Scientist: The target is flagellar assembly protein H from Nitrincola, possibly just one domain of it: MISADDEERRLAFVRQRAMHDEATLLKEAREGGFEQGIAQGLEKGRQAQMSETALKLIVRTEMDDVMIAELSGLSVGQVEQLRLKANH

The starting minibinder is: SRAEELIDLLRALFRIVMRALPEDSEEAEAFKEDFEDFLERVREEGPDGHPPDFTFDELLDFMDYFFNHIPPKDPRIRRAVIRQFRKILQVL

Folding the sequences together gives this model.
Amino acid sequence: MISADDEERRLAFVRQRAMHDEATLLKEAREGGFEQGIAQGLEKGRQAQMSETALKLIVRTEMDDVMIAELSGLSVGQVEQLRLKANH
Amino acid sequence: SRAEELIDLLRALFRIVMRALPEDSEEAEAFKEDFEDFLERVREEGPDGHPPDFTFDELLDFMDYFFNHIPPKDPRIRRAVIRQFRKILQVL
Repeated sequence: MISADDEERRLAFVRQRAMHDEATLLKEAREGGFEQGIAQGLEKGRQAQMSETALKLIVRTEMDDVMIAELSGLSVGQVEQLRLKANH
Repeated sequence: SRAEELIDLLRALFRIVMRALPEDSEEAEAFKEDFEDFLERVREEGPDGHPPDFTFDELLDFMDYFFNHIPPKDPRIRRAVIRQFRKILQVL
């Protein structure tokens, strides 16, 4: 029968392995990730701008979701979700 | 300036739309007049070379009118208009 102390040691061991694996992944991400971080930041900025544009079109025009997707650069599904949030 | 960049993009949009409209149509004449009036208002630069605040709202109204009332029949022209509007929206 496993005691409460043994179970706690198992959980601590699993947590420490998970933290070690996370630290290794973070180190590799940092070493290779500065260039990727810049690219991902620019992409996230584009996505935020496209969402802002789509919301303005949803609120201020009678355009359908297909047109708004084409003008904003979002997918039709993304525009549909934004419209649902704006109308709720 | 950003206002000058916007005017250039709007002139490119004007050329694309005029090719989409029948040459002798009332729609083409009305569009030309409305577009020239719109451009004149955009040419009034703000104190720091920014386009006037009304430009975004008026552009949206024009786009809404254009696609609901005078949409191009040619899919290539429709795509060109949409691409040009997207470029303009990115400047604003």

Where do they meet?

Colleague: Binder helices 3 and 4 face two target helices and the loop between them. There the target offers positive K56 and R60, negative E62 and E70, and hydrophobic L57, M63, M67 and L71. Every structure and outcome here is computed, with no experimental confirmation.

Scientist: Take P51D and N68K in the binder. Loop residue P51 has no lasting target contact, and N68 in helix 3 grazes target E62. Which ranks higher, mutant or starting design?

Colleague: The mutant is predicted to bind more strongly and becomes the baseline. K68 forms a salt bridge with target E62, while D51 stays uninvolved. Charge pairing is a plausible reason, though the mutations come together.

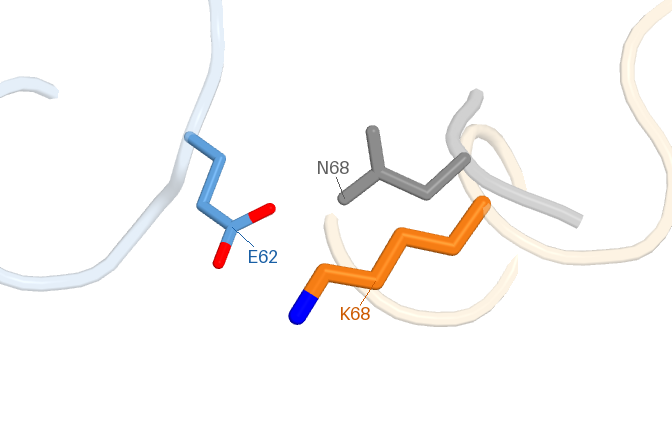
N68K near target E62, with the old binder overlaid on the new pose, the old side chain gray, the new one orange and target residues blue. These views use one predicted model apiece and draw its polar contacts as dashes; the discussion ignores those that don't recur across predictions.

Scientist: Binder M63 rests on target M63 and L71, D64 meets target T61 and hydrogen-bonds to the E62 backbone, and R78 brushes target M67. What would you anticipate from M63Q, D64E and R78V?

Colleague: A large predicted decline, with no reliable placement of the binder. Polar glutamine may suit that hydrophobic patch poorly, but any of the three could be responsible.

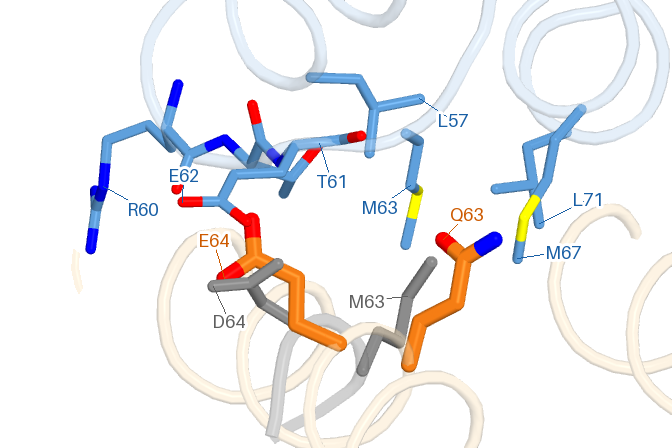
M63Q and D64E overlaid on the earlier pose, near target T61, E62, M63 and L71.

Scientist: Binder F56 lies against target K56, and D57 forms a salt bridge with target R60. Does F56K with D57Y outperform the baseline?

Colleague: It does in the prediction, and both carry forward. Y57 lies against target R60, where an aromatic ring can suit arginine's flat end. The binder's new K56 sits near the like-charged target K56, so the contacts don't readily explain the gain.

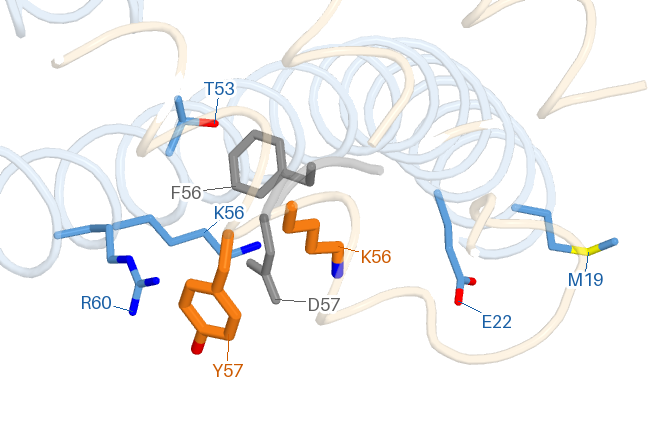
D57Y and F56K near target T53, K56 and R60.

Scientist: Are K68H, R78K and L89Q bad news? Binder K68 and R78 pair with target E62 and E70 respectively, and L89 in helix 4 touches target T53.

Colleague: Yes, predicted binding suffers. K78 keeps its salt bridge and Q89 hydrogen-bonds to target T53, but H68 trades its bridge for a backbone hydrogen bond. Binder M63 also loses its hydrophobic contacts, so the new polar ones may be poor compensation.

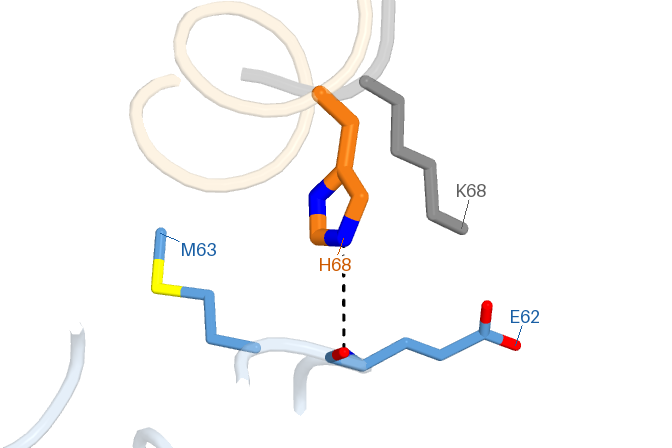
K68H beside target E62 and M63.

Scientist: Rank E5R, Y57D and R78K against the baseline. Binder E5 in helix 1 has no lasting contact, Y57 leans on target R60, and R78 pairs with target E70.

Colleague: Their predicted binding looks equivalent, so the baseline stays. D57 forms salt bridges with target K56 and R60, while neither R5 nor K78 holds a contact. Gains and losses may cancel.

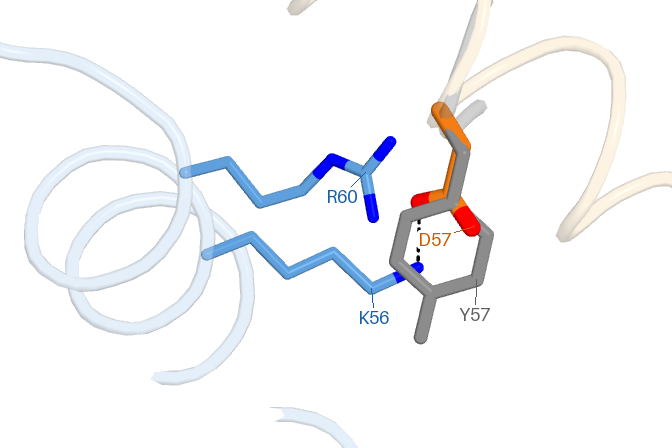
Y57D near target K56 and R60, with the old binder overlaid on the new pose.

Scientist: What would you expect from L60D, K68R and L89T? Binder L60 nestles among target K56, L57 and R60, K68 pairs with target E62, and L89 touches target T53.

Colleague: A steep fall in predicted binding, and no dependable pose. Despite the positive residues nearby, aspartate at 60 probably pays heavily for being buried against leucine and the hydrocarbon stems of lysine and arginine. It isn't tested alone, though.

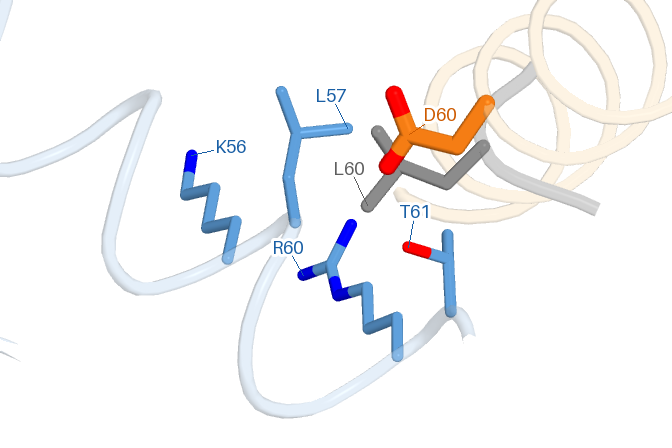
L60D among target K56, L57, R60 and T61.

Scientist: Does D64M with F67Y and F85L beat the baseline? Binder D64 meets target T61 and the E62 backbone, F67 lies against target M63 and M67, and F85 skims target L71.

Colleague: No, it is predicted to do far worse, and its placement is uncertain. Methionine can't reproduce aspartate's hydrogen bond, and tyrosine brings a hydroxyl to a hydrophobic patch. Either might hurt, as might shrinking F85.

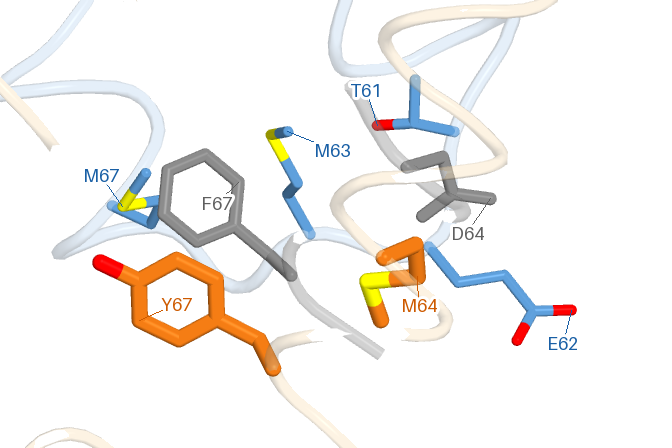
D64M and F67Y near target T61, E62, M63 and M67.

Scientist: Is L60I alone bad news? That binder leucine sits among target K56, L57 and R60.

Colleague: No, predicted binding rises, and this becomes the baseline. I60 keeps the same partners, while binder D53 and Y57 gain contacts with target K56. Isoleucine's earlier branch may seat helix 3 better, even though D64's hydrogen bond and some other contacts go.

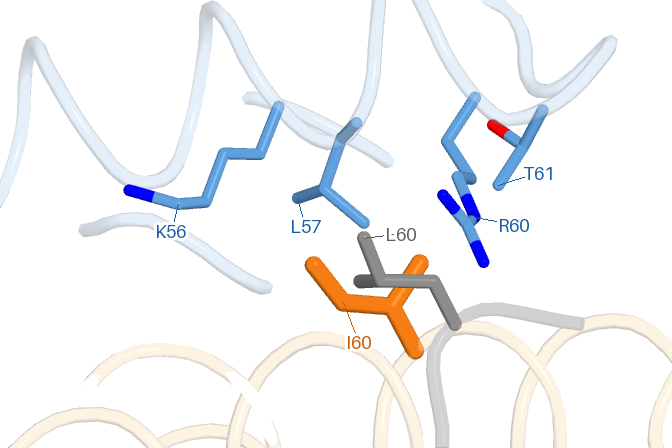
L60I among target K56, L57, R60 and T61.

Scientist: Binder D53 and D61 pair with target K56 and R60 respectively. L89 touches target T53 and L71, with a backbone hydrogen bond to Q49. How does a mutant with D53R, D61A and L89A rank?

Colleague: The baseline is predicted to bind far more strongly, and the mutant finds no convincing pose. Reversing one charge, removing another and trimming a hydrophobic side chain could each contribute.

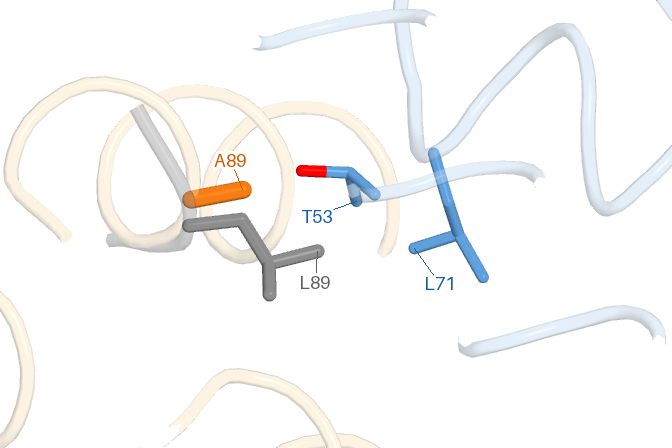
L89A overlaid on the earlier pose, near target T53 and L71.

Scientist: And if you tried R2Y with Y57D? Binder R2 in helix 1 has no lasting contact, and Y57 lies along target K56 and R60.

Colleague: Essentially no predicted change. Y2 stays out of the interface. D57 bridges to both positive target residues, but binder D53 loses its bridge, so one acid may simply be standing in for another.

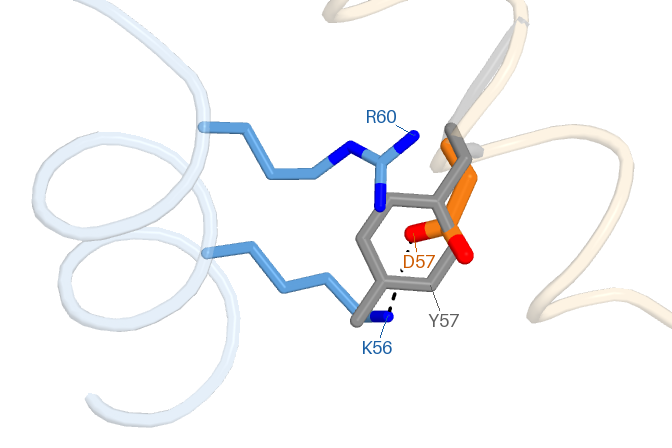
Y57D beside target K56 and R60.

Scientist: Does A30Q with M63A improve on the baseline? Binder A30 in helix 2 makes no steady contact, and M63 rests on target L71.

Colleague: No, predicted binding is much weaker, and the pose shifts. A63 only grazes target M63, and Q30 makes no lasting contact. The lost bulk could matter, or Q30 could disturb the binder's own fold; this pair can't separate them.

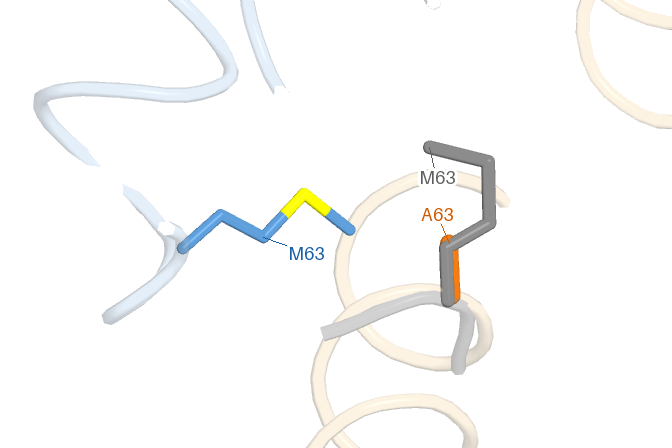
M63A near target M63, with the old binder overlaid on the new pose.

Scientist: Do Y57F, F67M and R86K spell trouble? Binder Y57 touches target K56 and R60, F67 covers target M67, and R86 leans on target L71.

Colleague: Yes, predicted binding suffers badly. F57 and K86 keep their partners, but the binder's new methionine hardly reaches target M67, and binder M63 loses target L71. That makes the missing ring at 67 my main suspect.

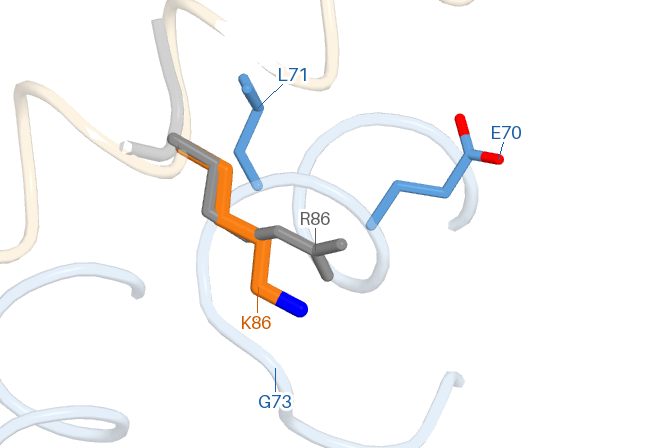
R86K near target E70, L71 and G73, with the old binder overlaid on the new pose.

Scientist: Rank Y57W, F67H and F85L against the baseline. Binder Y57 again starts on target K56 and R60, F67 on target M67, and F85 at the edge of target L71.

Colleague: The baseline is far ahead in predicted binding. Yet W57 keeps its partners, H67 touches target M63 and M67, and L85 meets target L71. The contacts don't explain the drop, though histidine may be too polar for that patch.

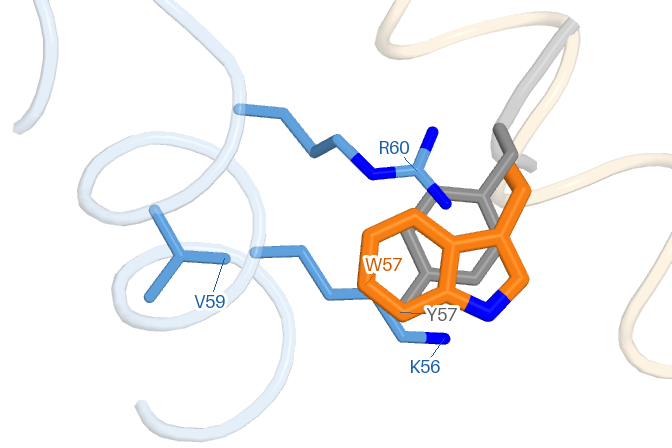
Y57W near target K56, V59 and R60.

Scientist: What about I77L and V91F, both in binder helix 4? I77 has no steady contact, and V91 just brushes target Q49.

Colleague: I'd expect essentially no change from the prediction, so neither is kept. Neither new side chain holds on to the target, which suggests these positions are peripheral.

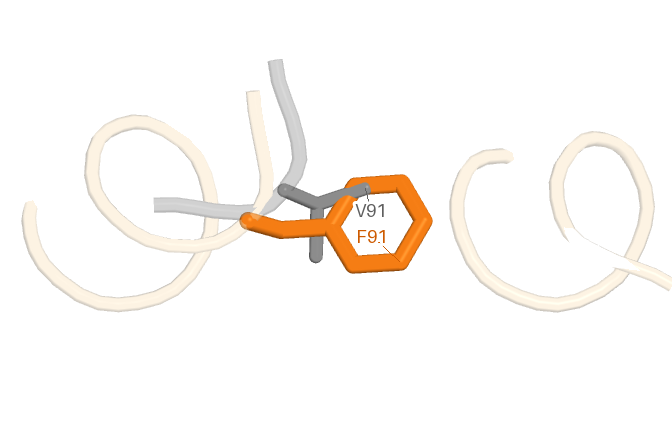
V91F with the old binder overlaid on the new pose, and no target residue close enough to draw.

Scientist: Does E27K with M63A and R86K outperform the baseline? Binder E27 in helix 2 has no lasting contact, while M63 and R86 both touch target L71.

Colleague: Yes, it is predicted to bind better, and all three carry forward. K27 makes no steady contact, A63 grazes target M63, K86 keeps target L71, and binder K56 gains contact with target T53. None of that clearly explains the gain. M63A and R86K each appeared in a much weaker mutant, so their effects may depend on the accompanying mutations.

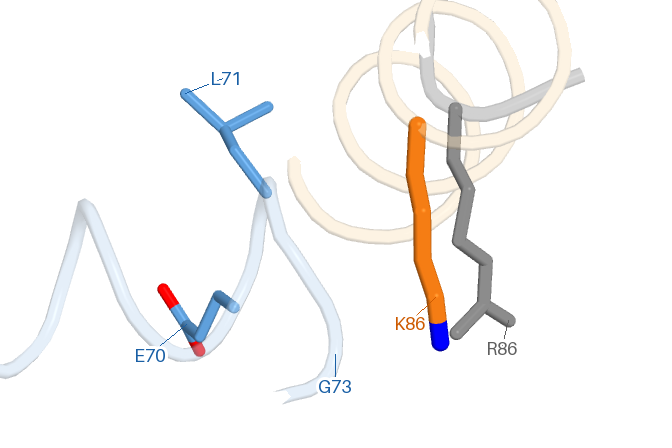
R86K beside target E70, L71 and G73, with the old binder overlaid on the new pose.

Scientist: Is Y57D by itself bad news? The binder's tyrosine still lies along target K56 and R60.

Colleague: No, the predicted effect is neutral, and tyrosine stays. D57 forms salt bridges with both, apparently worth about as much as the ring's contact. This hints that F56K drove the earlier paired gain, although the surrounding sequence has since changed.

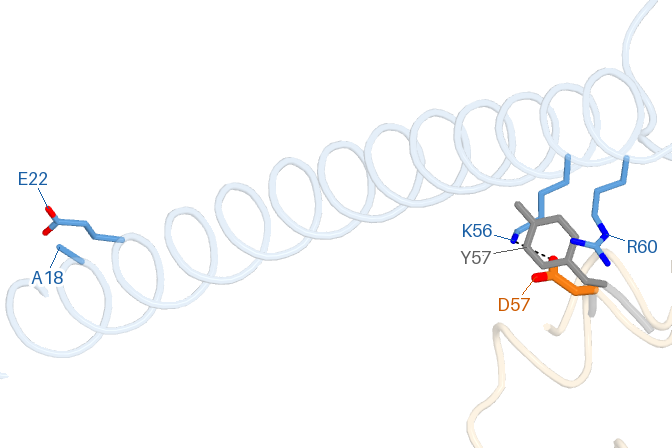
Y57D near target K56 and R60, with A18 and E22 also drawn.

Scientist: How do D61A, F67Y and I82L rank? Binder D61 pairs with target R60, F67 covers target M67, and I82 in helix 4 touches target M67 and E70.

Colleague: Far below the baseline in predicted binding, with no trustworthy pose. Two of the mutations reshape the surface facing target M67, which may demand a close fit, but the lost charge could also contribute.

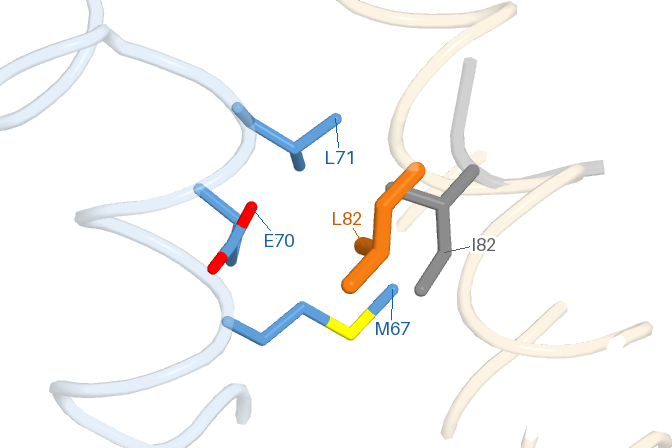
I82L near target M67, E70 and L71.

Scientist: What would you anticipate from E26R, Y57L and D61S? Binder E26 in helix 2 has no steady contact, Y57 touches target K56 and R60, and D61 pairs with that same R60.

Colleague: About the same predicted binding, so the baseline stands. L57 keeps the tyrosine's partners, while R26 and S61 hold no contact. The salt bridge from binder position 61 seems dispensable here.

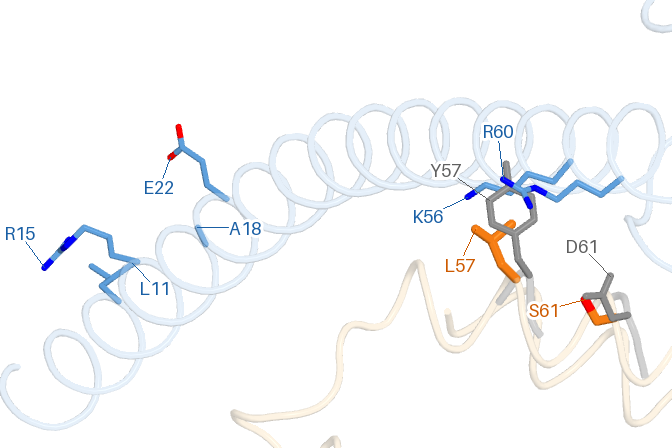
Y57L and D61S near target K56 and R60, with L11, R15, A18 and E22 also drawn.

Scientist: Does F67I alone beat the baseline? The binder's phenylalanine rests on target M67.

Colleague: No, it is predicted to be far weaker and has no reliable pose. Hydrophobicity alone evidently isn't enough. A broad, nonpolar ring probably fits against the methionine best, consistent with the poor mutants carrying tyrosine, histidine or methionine here.

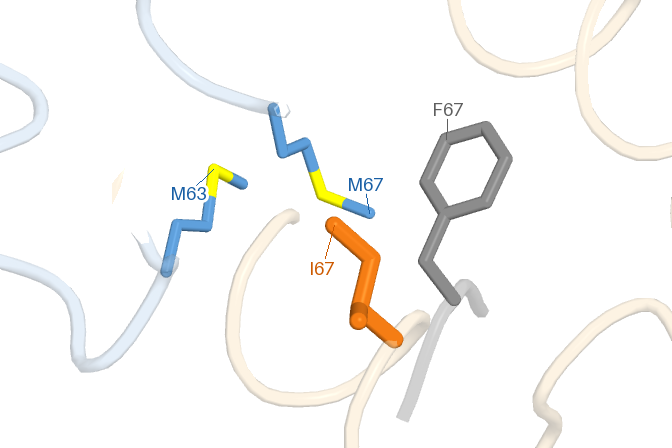
F67I near target M63 and M67.

Scientist: Which design comes out best overall?

Colleague: The one carrying E27K, P51D, F56K, D57Y, L60I, M63A, N68K and R86K. It has a confidently modelled interface and far better predicted binding than the start: SRAEELIDLLRALFRIVMRALPEDSEKAEAFKEDFEDFLERVREEGPDGHDPDFTKYELIDFADYFFKHIPPKDPRIRRAVIRQFKKILQVL

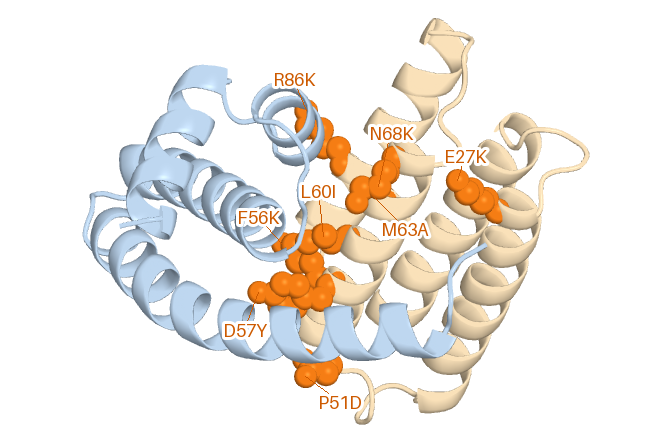
The final complex, with the target pale blue, the binder pale orange and side chains that differ from the start as orange spheres.

Scientist: So what does this target want from a binder?

Colleague: The predictions favor two hydrophobic anchors on binder helix 3: isoleucine at 60, among target K56, L57 and R60, and phenylalanine at 67, against target M67. Those have the clearest evidence. Helix 4 extends the surface with I82 on target M67 and E70, K86 on target L71 and L89 on target T53.

Around them, binder D53, D61 and R78 pair with target K56, R60 and E70 respectively, though the last two bridges look expendable. Binder K56 hydrogen-bonds to target T53, and D64 meets target T61. Binder position 57 accepts tyrosine, aspartate or leucine, and lysine at 68 accompanies an early gain, although its salt bridge doesn't persist.

Above all, the predictions argue against replacing binder F67. More tentatively, since these mutations come only in groups, they disfavor a charge at 60, replacing D64, and a small or polar side chain at 89.